Sequence changes in a minibinder against ATP synthase subunit delta

The target is ATP synthase subunit delta from Caldanaerobius, possibly a single domain of it.

Target sequence: MAEIIAKRYGTAFYNACEDTDIKLCLAQLGEVCSMLSNYIEALKNPVIGYEKKQTAIVKALSGYDARVVNLVLLLIKNNHIDELKDVYEYANRMYMDMHNVKVVKVVSARPLNAEVLEKIHKKLNVKKDYIVKIENEVDPRILGGFQLKLDNRILDLSVVNRLREVKKSLQNVDVSR

Starting binder sequence: MKDREKQLEAEMKSLLKFAKEIAKEIKKYTGNKEDYQQAKAIFQMLLKFYKVRLKRLKKEEEE

Structure prediction before any mutation:
């Protein structure tokens, strides 16, 4: 059941965004998914009428792309808002499959702020054959600095110079070092 | 700048008016704790998004 809903809505959302907008739409949808996560039960509650939920969502998501807002509203209207995360993940997987995306996981003792993550992202985007995506994972057992994971390999970085070594690894994925 | 802050303040007033409307509907369900808490959660959701927009506006101003 959930897989059918995620496929249906995720594919429709992906196709509505076309190639030119899909990256932006997915970034926004991911943010919205995270921010709504604690309010899913309230958005499901039928005592609160759809018109009130619609007004709340339109106000809350002011400034987000209309296709993102419309997806959320459609899921609420059809009683599928609890599947929002699965819908996002399905559409995101479609994007990753079509664009040869390489995921780099940044493992740190505490959540890194967006500025640090953006600097890492900028340092890693050097080749046009694929797109680098950064995910921050928290592991309190890390004593200091951060580690980068790419394709199940771990690179231990503590300073900017080690980002050069990650860039080499992305360019030479076949190299085992 | 100042115009963006005035727009955000107007949106805040609209959010507070909407929150008062939700509170009136909550009164219908004062005997049902779960429904009351979930109606309050919609208001809390609106506040969460407002705080994020305010923080982003202040960050743009510093840049």
């Amino acid at each position: 059941m959930a897989e059918i809903i995620a496929k249906r809505y995720g594919t429709a959302f992906y196709n509505a965004c076309e190639d030119t907008d899909i990256k932006l739409c997915l970034a926004q949808l991911g943010e919205v998914c995270s921010m709504l996560s604690n309010y899913i039960e309230a958005l499901k509650n039928p005592v609160i009428g759809y018109e009130k939920k619609q007004t709340a969502i339109v106000k809350a998501l002011s400034g987000y792309d209309a296709r993102v807002v419309n997806l959320v509203l459609l899921l609420i209207k059809n009683n599928h808002i609890d599947e929002l995360k699965d819908v996002y993940e399905y559409a995101n997987r479609m994007y990753m499959d079509m664009h040869n995306v390489k995921v780099v996981k940044v493992v740190s003792a505490r959540p890194l702020n967006a500025e640090v993550l953006e600097k890492i992202h900028k340092k890693l985007n050097v080749k046009k054959d694929y797109i680098v995506k950064i995910e921050n994972e928290v592991d309190p057992r890390i004593l200091g600095g951060f580690q980068l994971k790419l394709d199940n390999r771990i690179l231990d970085l503590s300073v900017v110079n080690r980002l050069r070594e990650v860039k080499k690894s992305l360019q030479n994925v076949d190299v085992s070092r | 700048m100042k115009d963006r802050e005035k727009q955000l303040e107007a949106e805040m007033k609209s959010l507070l008016k909407f929150a008062k409307e939700i509170a009136k509907e909550i009164k219908k369900y004062t005997g049902n704790k779960e429904d009351y808490q979930q109606a309050k959660a919609i208001f809390q959701m609106l506040l969460k998004f407002y705080k994020v927009r305010l923080k982003r506006l202040k960050k743009e101003e510093e840049e």

All structures and effects described here come from computational prediction, and no binding was measured.

Round 1. Y29R with L46M in the binder is predicted to strengthen binding. In the first helix, Y29 rests against target V47, whereas R29 donates a hydrogen bond to that loop residue's backbone. In the second helix, the flexible M46 keeps the leucine's contact with target A56 and trades A60 for K59. Either change could be responsible, and both enter the parent sequence.

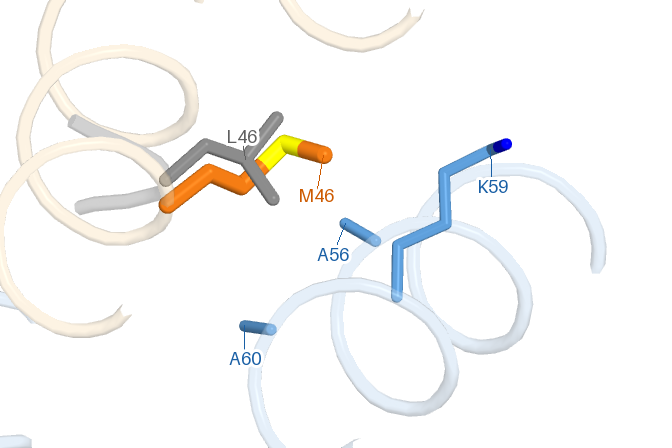
L46M beside target A56, K59 and A60, with the old side chain gray, the new one orange and target residues blue. The close-ups each come from a single predicted structure, whose polar contacts are dashed; some don't hold up in repeat predictions, and the text doesn't count them.

Round 2. Binding-wise, the T30S variant is predicted to be improved. Threonine and serine both only graze target V47, so the local contacts do not explain the gain. Elsewhere, binder E25 settles against target K52, and binder Q38 moves its hydrogen bond from the backbone of target A42 to N45. S30 is retained.

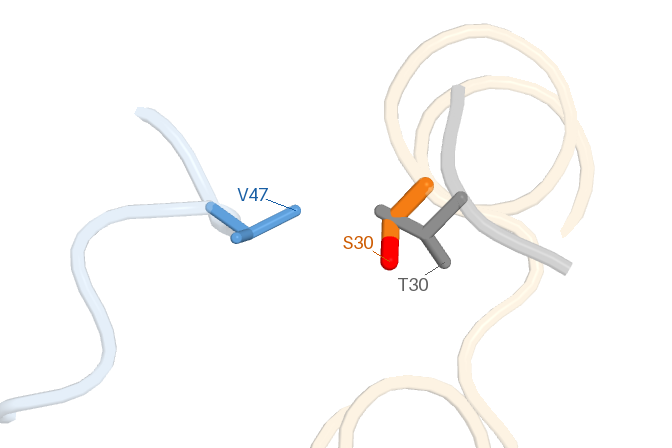
T30S with target V47.

Round 3. If L15Q and Q38H are engineered into the binder, the target is expected to find it a tighter partner. L15 has no stable contact in the parent sequence, while Q15 lies along target K59 and hydrogen-bonds to its backbone. H38 preserves the glutamine's packing against target A42 and N45 and its hydrogen bond to N45, and also reaches E41. These additions may outweigh the loss of the binder S14 hydrogen bond and E21 salt bridge. Both changes are kept.

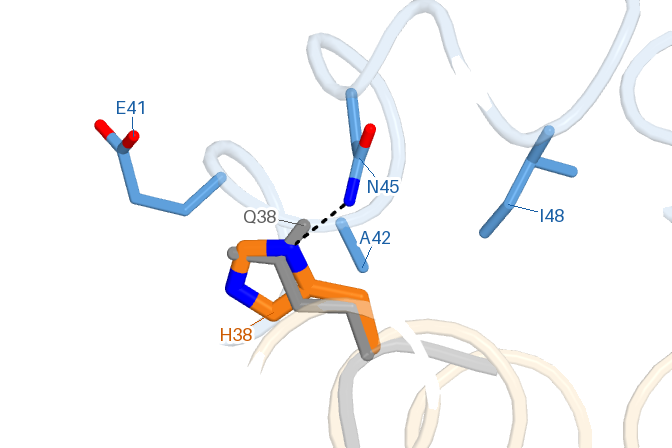
Q38H with target E41, A42, N45 and I48.

Round 4. For D35F, A41G, M46L and V52L together, the computed change in binding is a large decrease. F35 covers target V47 and I48 but cannot make the aspartate's hydrogen bond to N45. L46 shifts from target K59 back to A60, and L52 meets target M35 as the valine does. Binder position 41 stays marginal to the interface, though glycine tends to destabilize helices. The cost cannot be assigned to any one change, and the parent sequence stands.

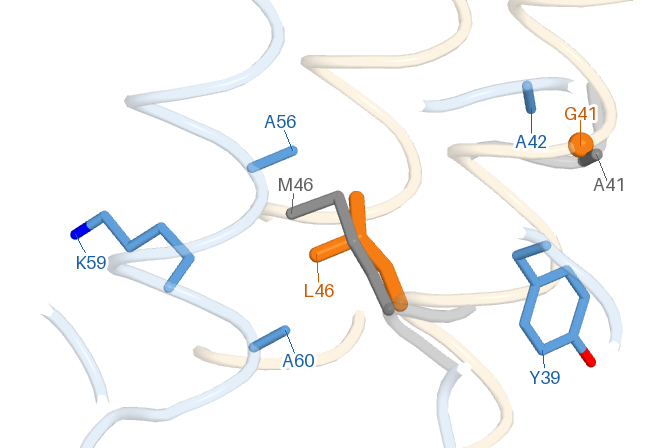
M46L and A41G with target Y39, A42, A56, K59 and A60.

Round 5. Note on I26A: predicted binding goes down. I26 sits against target V47, and alanine is too short to hold that contact. Binder I22 picks up target I48, apparently without compensating. This single change suggests that a larger side chain is useful at binder position 26, and the isoleucine stays.

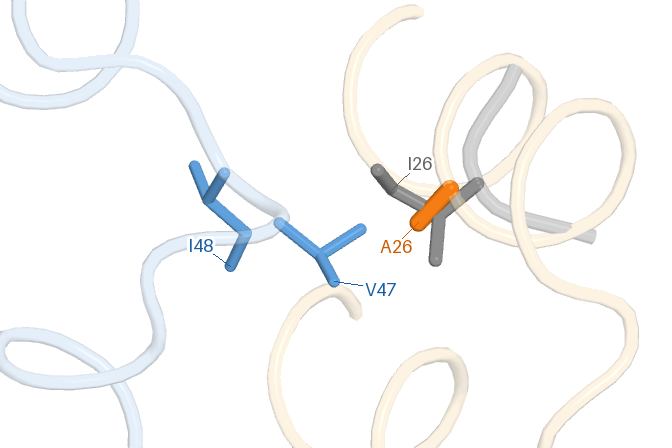
I26A with target V47 and I48.

Round 6. Think of I22A with A39V as a predicted downgrade to binding. Shortening I22 removes its packing against target K52, a lysine whose long aliphatic stem offers a nonpolar surface. V39 turns a glancing approach to target I48 into a full contact, but binder F18 loses target A56 and binder Q15 loses its backbone hydrogen bond. Neither change is adopted.

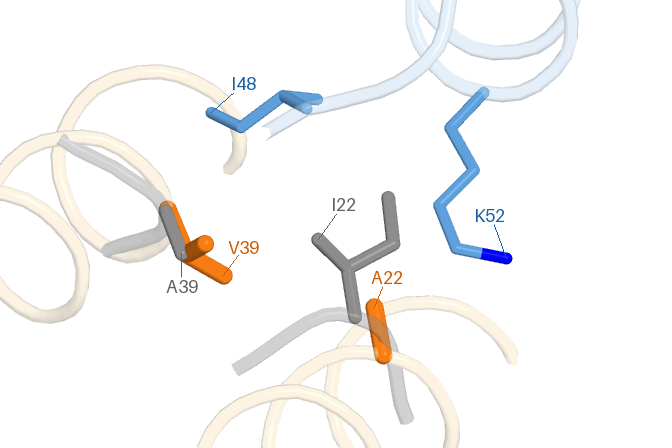
I22A and A39V with target I48 and K52.

Round 7. H38W with M46F in the binder is predicted to weaken binding greatly. W38 reaches target I48 and K53 and hydrogen-bonds to the backbone of A42, but gives up the histidine's bond to N45. F46 adds target A60 to the methionine's partners. Meanwhile binder D35 also loses its bond to target N45, and binder I26 and I42 lose packing, so the larger rings may displace their neighbors. The pair is discarded.

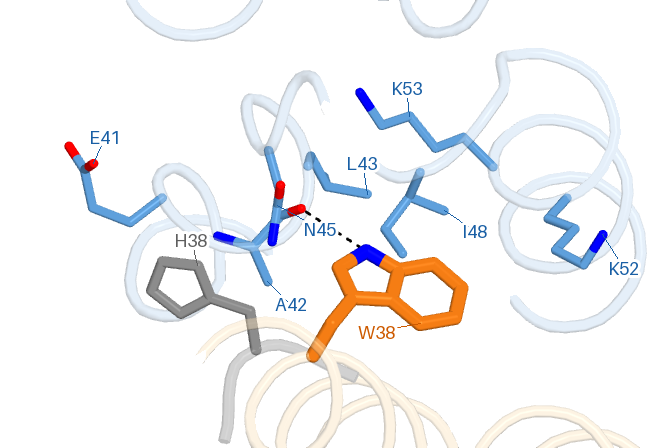
H38W with target E41, A42, L43, N45, I48, K52 and K53.

Round 8. In terms of predicted binding, the E25K and A39V variant is impaired. Reversing the charge at position 25 removes a salt bridge to target K52 and leaves no stable contact. V39 again meets target I48, while binder F18 and I22 slip off target K52. Both variants carrying V39 fare worse, although it is never tested alone. The parent sequence is unchanged.

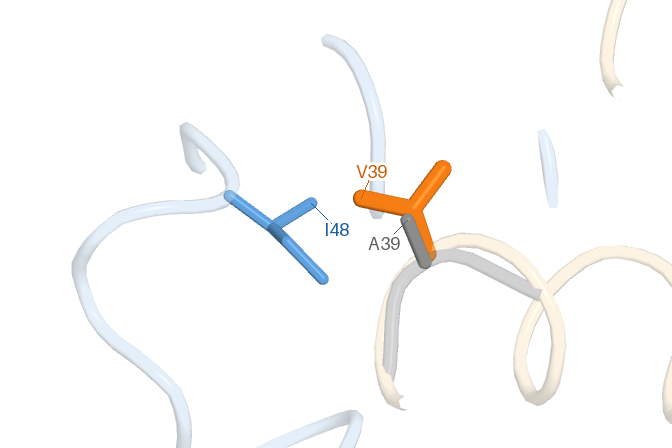
A39V with target I48.

Round 9. With A39Y and M46Y built in, the binder is expected to be a much looser partner. Binder Y39 extends to target I48 and K52, where alanine only brushes I48. Y46 touches target K59 and A60 but leaves A56. Binder F18 and I22 lose target K52, and binder R29 now lies close to that like-charged lysine. Crowding by the tyrosines is a plausible cause, and neither is kept.

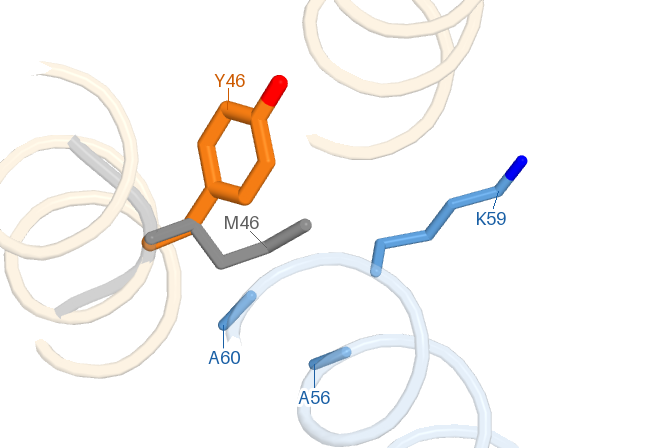
M46Y with target A56, K59 and A60.

Round 10. The predicted effect of F18L, I22L, I26Q and R53Q on binding is a steep decrease. L18 keeps target T55 and A56 but exchanges K52 for K59. The other partners persist: L22 with target K52, Q26 with V47, and Q53 through a hydrogen bond to S62. Such similar contacts do little to explain the drop, though an aromatic ring and a positive charge are both removed. The set is dropped.

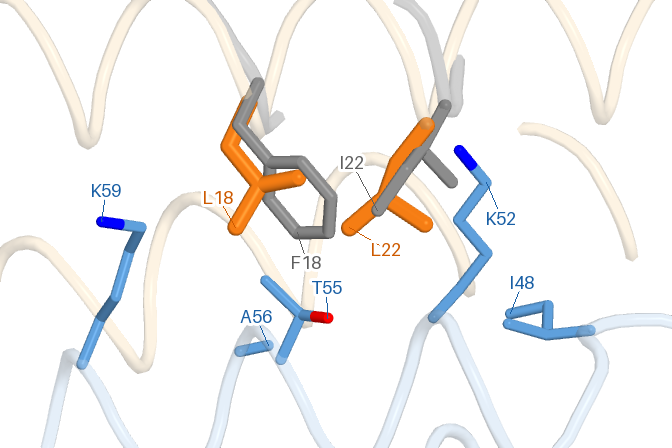
F18L and I22L with target I48, K52, T55, A56 and K59.

Round 11. Note on I22E, M46V, K48L and F49W: predicted binding falls sharply. The model cannot place this binder reliably, so its new contacts are unknown. In the parent sequence, F49 nestles among target M35, L36, A60, L61 and Y64, where tryptophan may be too large, and K48 hydrogen-bonds to the backbone of target M35, which a leucine side chain cannot do. The packing of I22 on target K52 and of M46 on A56 and K59 is also at stake. None is carried forward.

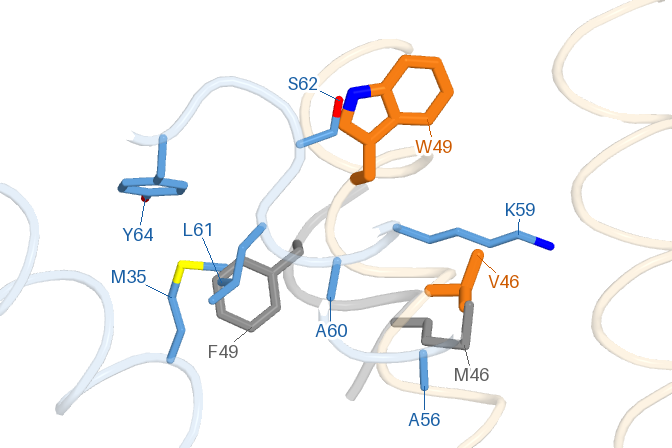
F49W and M46V with target M35, A56, K59, A60, L61, S62 and Y64.

Round 12. L8F, Q15I, F18W and E25Q together amount to a predicted upgrade to binding. W18 keeps the phenylalanine's packing on target T55 and A56, and its indole NH permits a hydrogen bond to the backbone of K52. Position 8 has no stable contact before or after, I15 gives up target K59, and Q25 forfeits the salt bridge to K52. Binder S14 and E21 recover their bonds to those respective lysines, and binder I22 gains target I48. W18 is a plausible contributor but is not isolated. All four changes join the parent sequence.

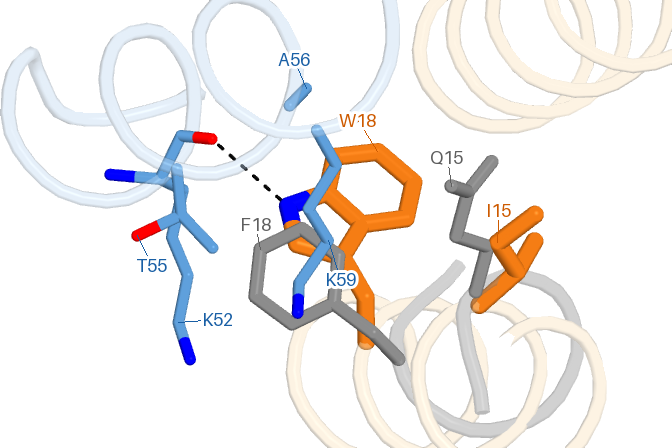
F18W and Q15I with target K52, T55, A56 and K59.

Round 13. I26A with K48M in the binder weakens predicted binding substantially. In this parent sequence I26 only skims target V47, as does A26. M48 still lies against target M35 and Y39 but lacks the amine that bonds to the M35 backbone, and binder M45 loses target A56. The missing bond may matter, although I26A was already unfavorable alone. Both changes are set aside.

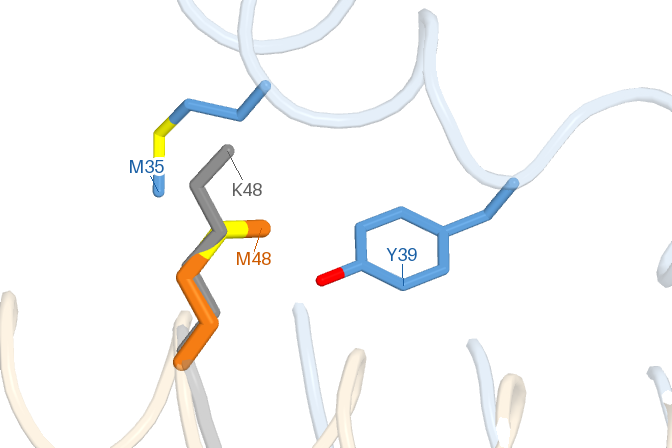
K48M with target M35 and Y39.

Round 14. Binding-wise, the Q44M, M45L, K48E and F49W variant is predicted to be severely impaired. Position 44 stays peripheral. L45 keeps target L36 and Y39 and gains A60, but loses L43, A56 and I57. E48 abandons target M35, and W49 leaves the phenylalanine's pocket, only grazing target K59 and S62. With binder V52 also off target M35, much of the nonpolar core comes apart, which probably explains the result. The parent sequence is retained.

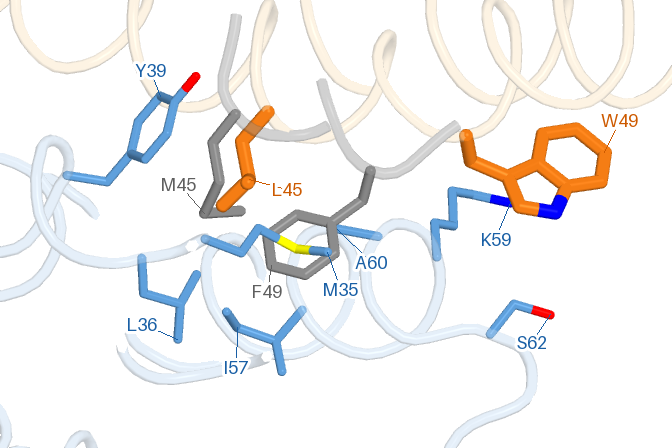
M45L and F49W with target M35, L36, Y39, I57, K59, A60 and S62.

Round 15. If I42S and M45F are introduced, the target is expected to find the binder a far looser partner. No dependable bound arrangement emerges. In the parent sequence, I42 covers target A42, L43 and I48, and M45 fits among target L36, Y39, L43, A56 and I57. A small polar serine would probably leave the first patch bare, and a rigid ring may not fit the second. Neither change is taken up.

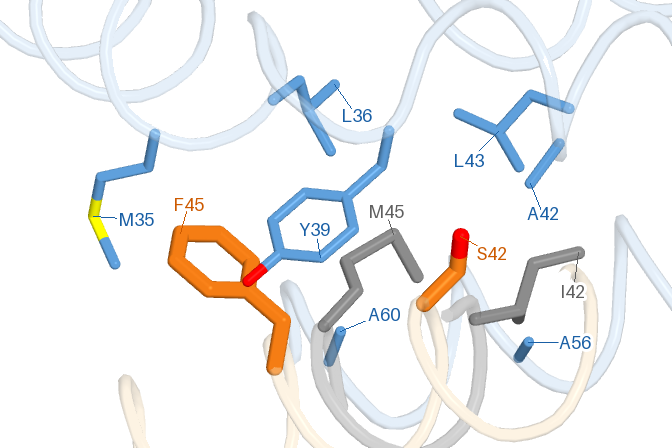
M45F and I42S, overlaid on the parent sequence's pose, with target M35, L36, Y39, A42, L43, A56 and A60.

Round 16. For W18F, F49M, V52P and R53E, the modelled change in binding is a large decrease. The binder's placement is too uncertain to assign contacts. The changes remove the indole that bonds to the target K52 backbone, the ring beside target L61 and Y64, and the arginine that bonds to target S62. Proline, replacing a valine that contacts target M35, may also distort the second helix. The parent sequence stands.

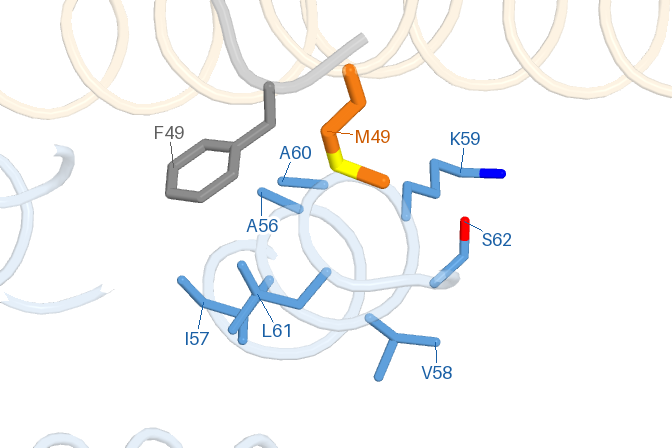
F49M, overlaid on the parent sequence's pose, with target A56, I57, V58, K59, A60, L61 and S62.

The best design is that of round 12, carrying L8F, L15I, F18W, E25Q, Y29R, T30S, Q38H and L46M relative to the start. It is predicted to bind far better than the starting binder, with a confidently modelled interface.

Final binder sequence: MKDREKQFEAEMKSILKWAKEIAKQIKKRSGNKEDYQHAKAIFQMMLKFYKVRLKRLKKEEEE

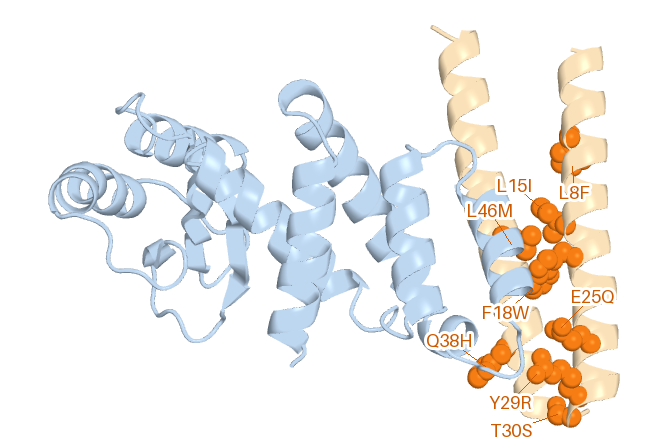
The final complex, with the target pale blue, the binder pale orange and side chains that differ from the start as orange spheres.

The predictions favor a nonpolar core on the binder's second helix: I42 against target A42, L43 and I48, flexible methionines at 45 and 46 around target A56, and F49 between target M35 and L61, with V52 alongside. On the first helix, they favor an aromatic residue at 18 over target T55 and A56, and isoleucines at 22 and 26 facing target K52, I48 and V47.

Around this core, the favored binder offers hydrogen bonds to the target backbone from W18, R29 and K48, and to target N45 from D35 and H38. Binder S14 and R53 bond to target K59 and S62, while binder E21 and R56 pair with the opposite charges of target K52 and E31.

The predictions disfavor shortening binder residues 22, 26 or 42, enlarging 39, placing aromatic rings at 45 or 46 or tryptophan at 38 or 49, replacing K48, and putting lysine at 25 or glycine or proline in the second helix. Only T30S and I26A are tested singly, so the other preferences are inferred from combined changes.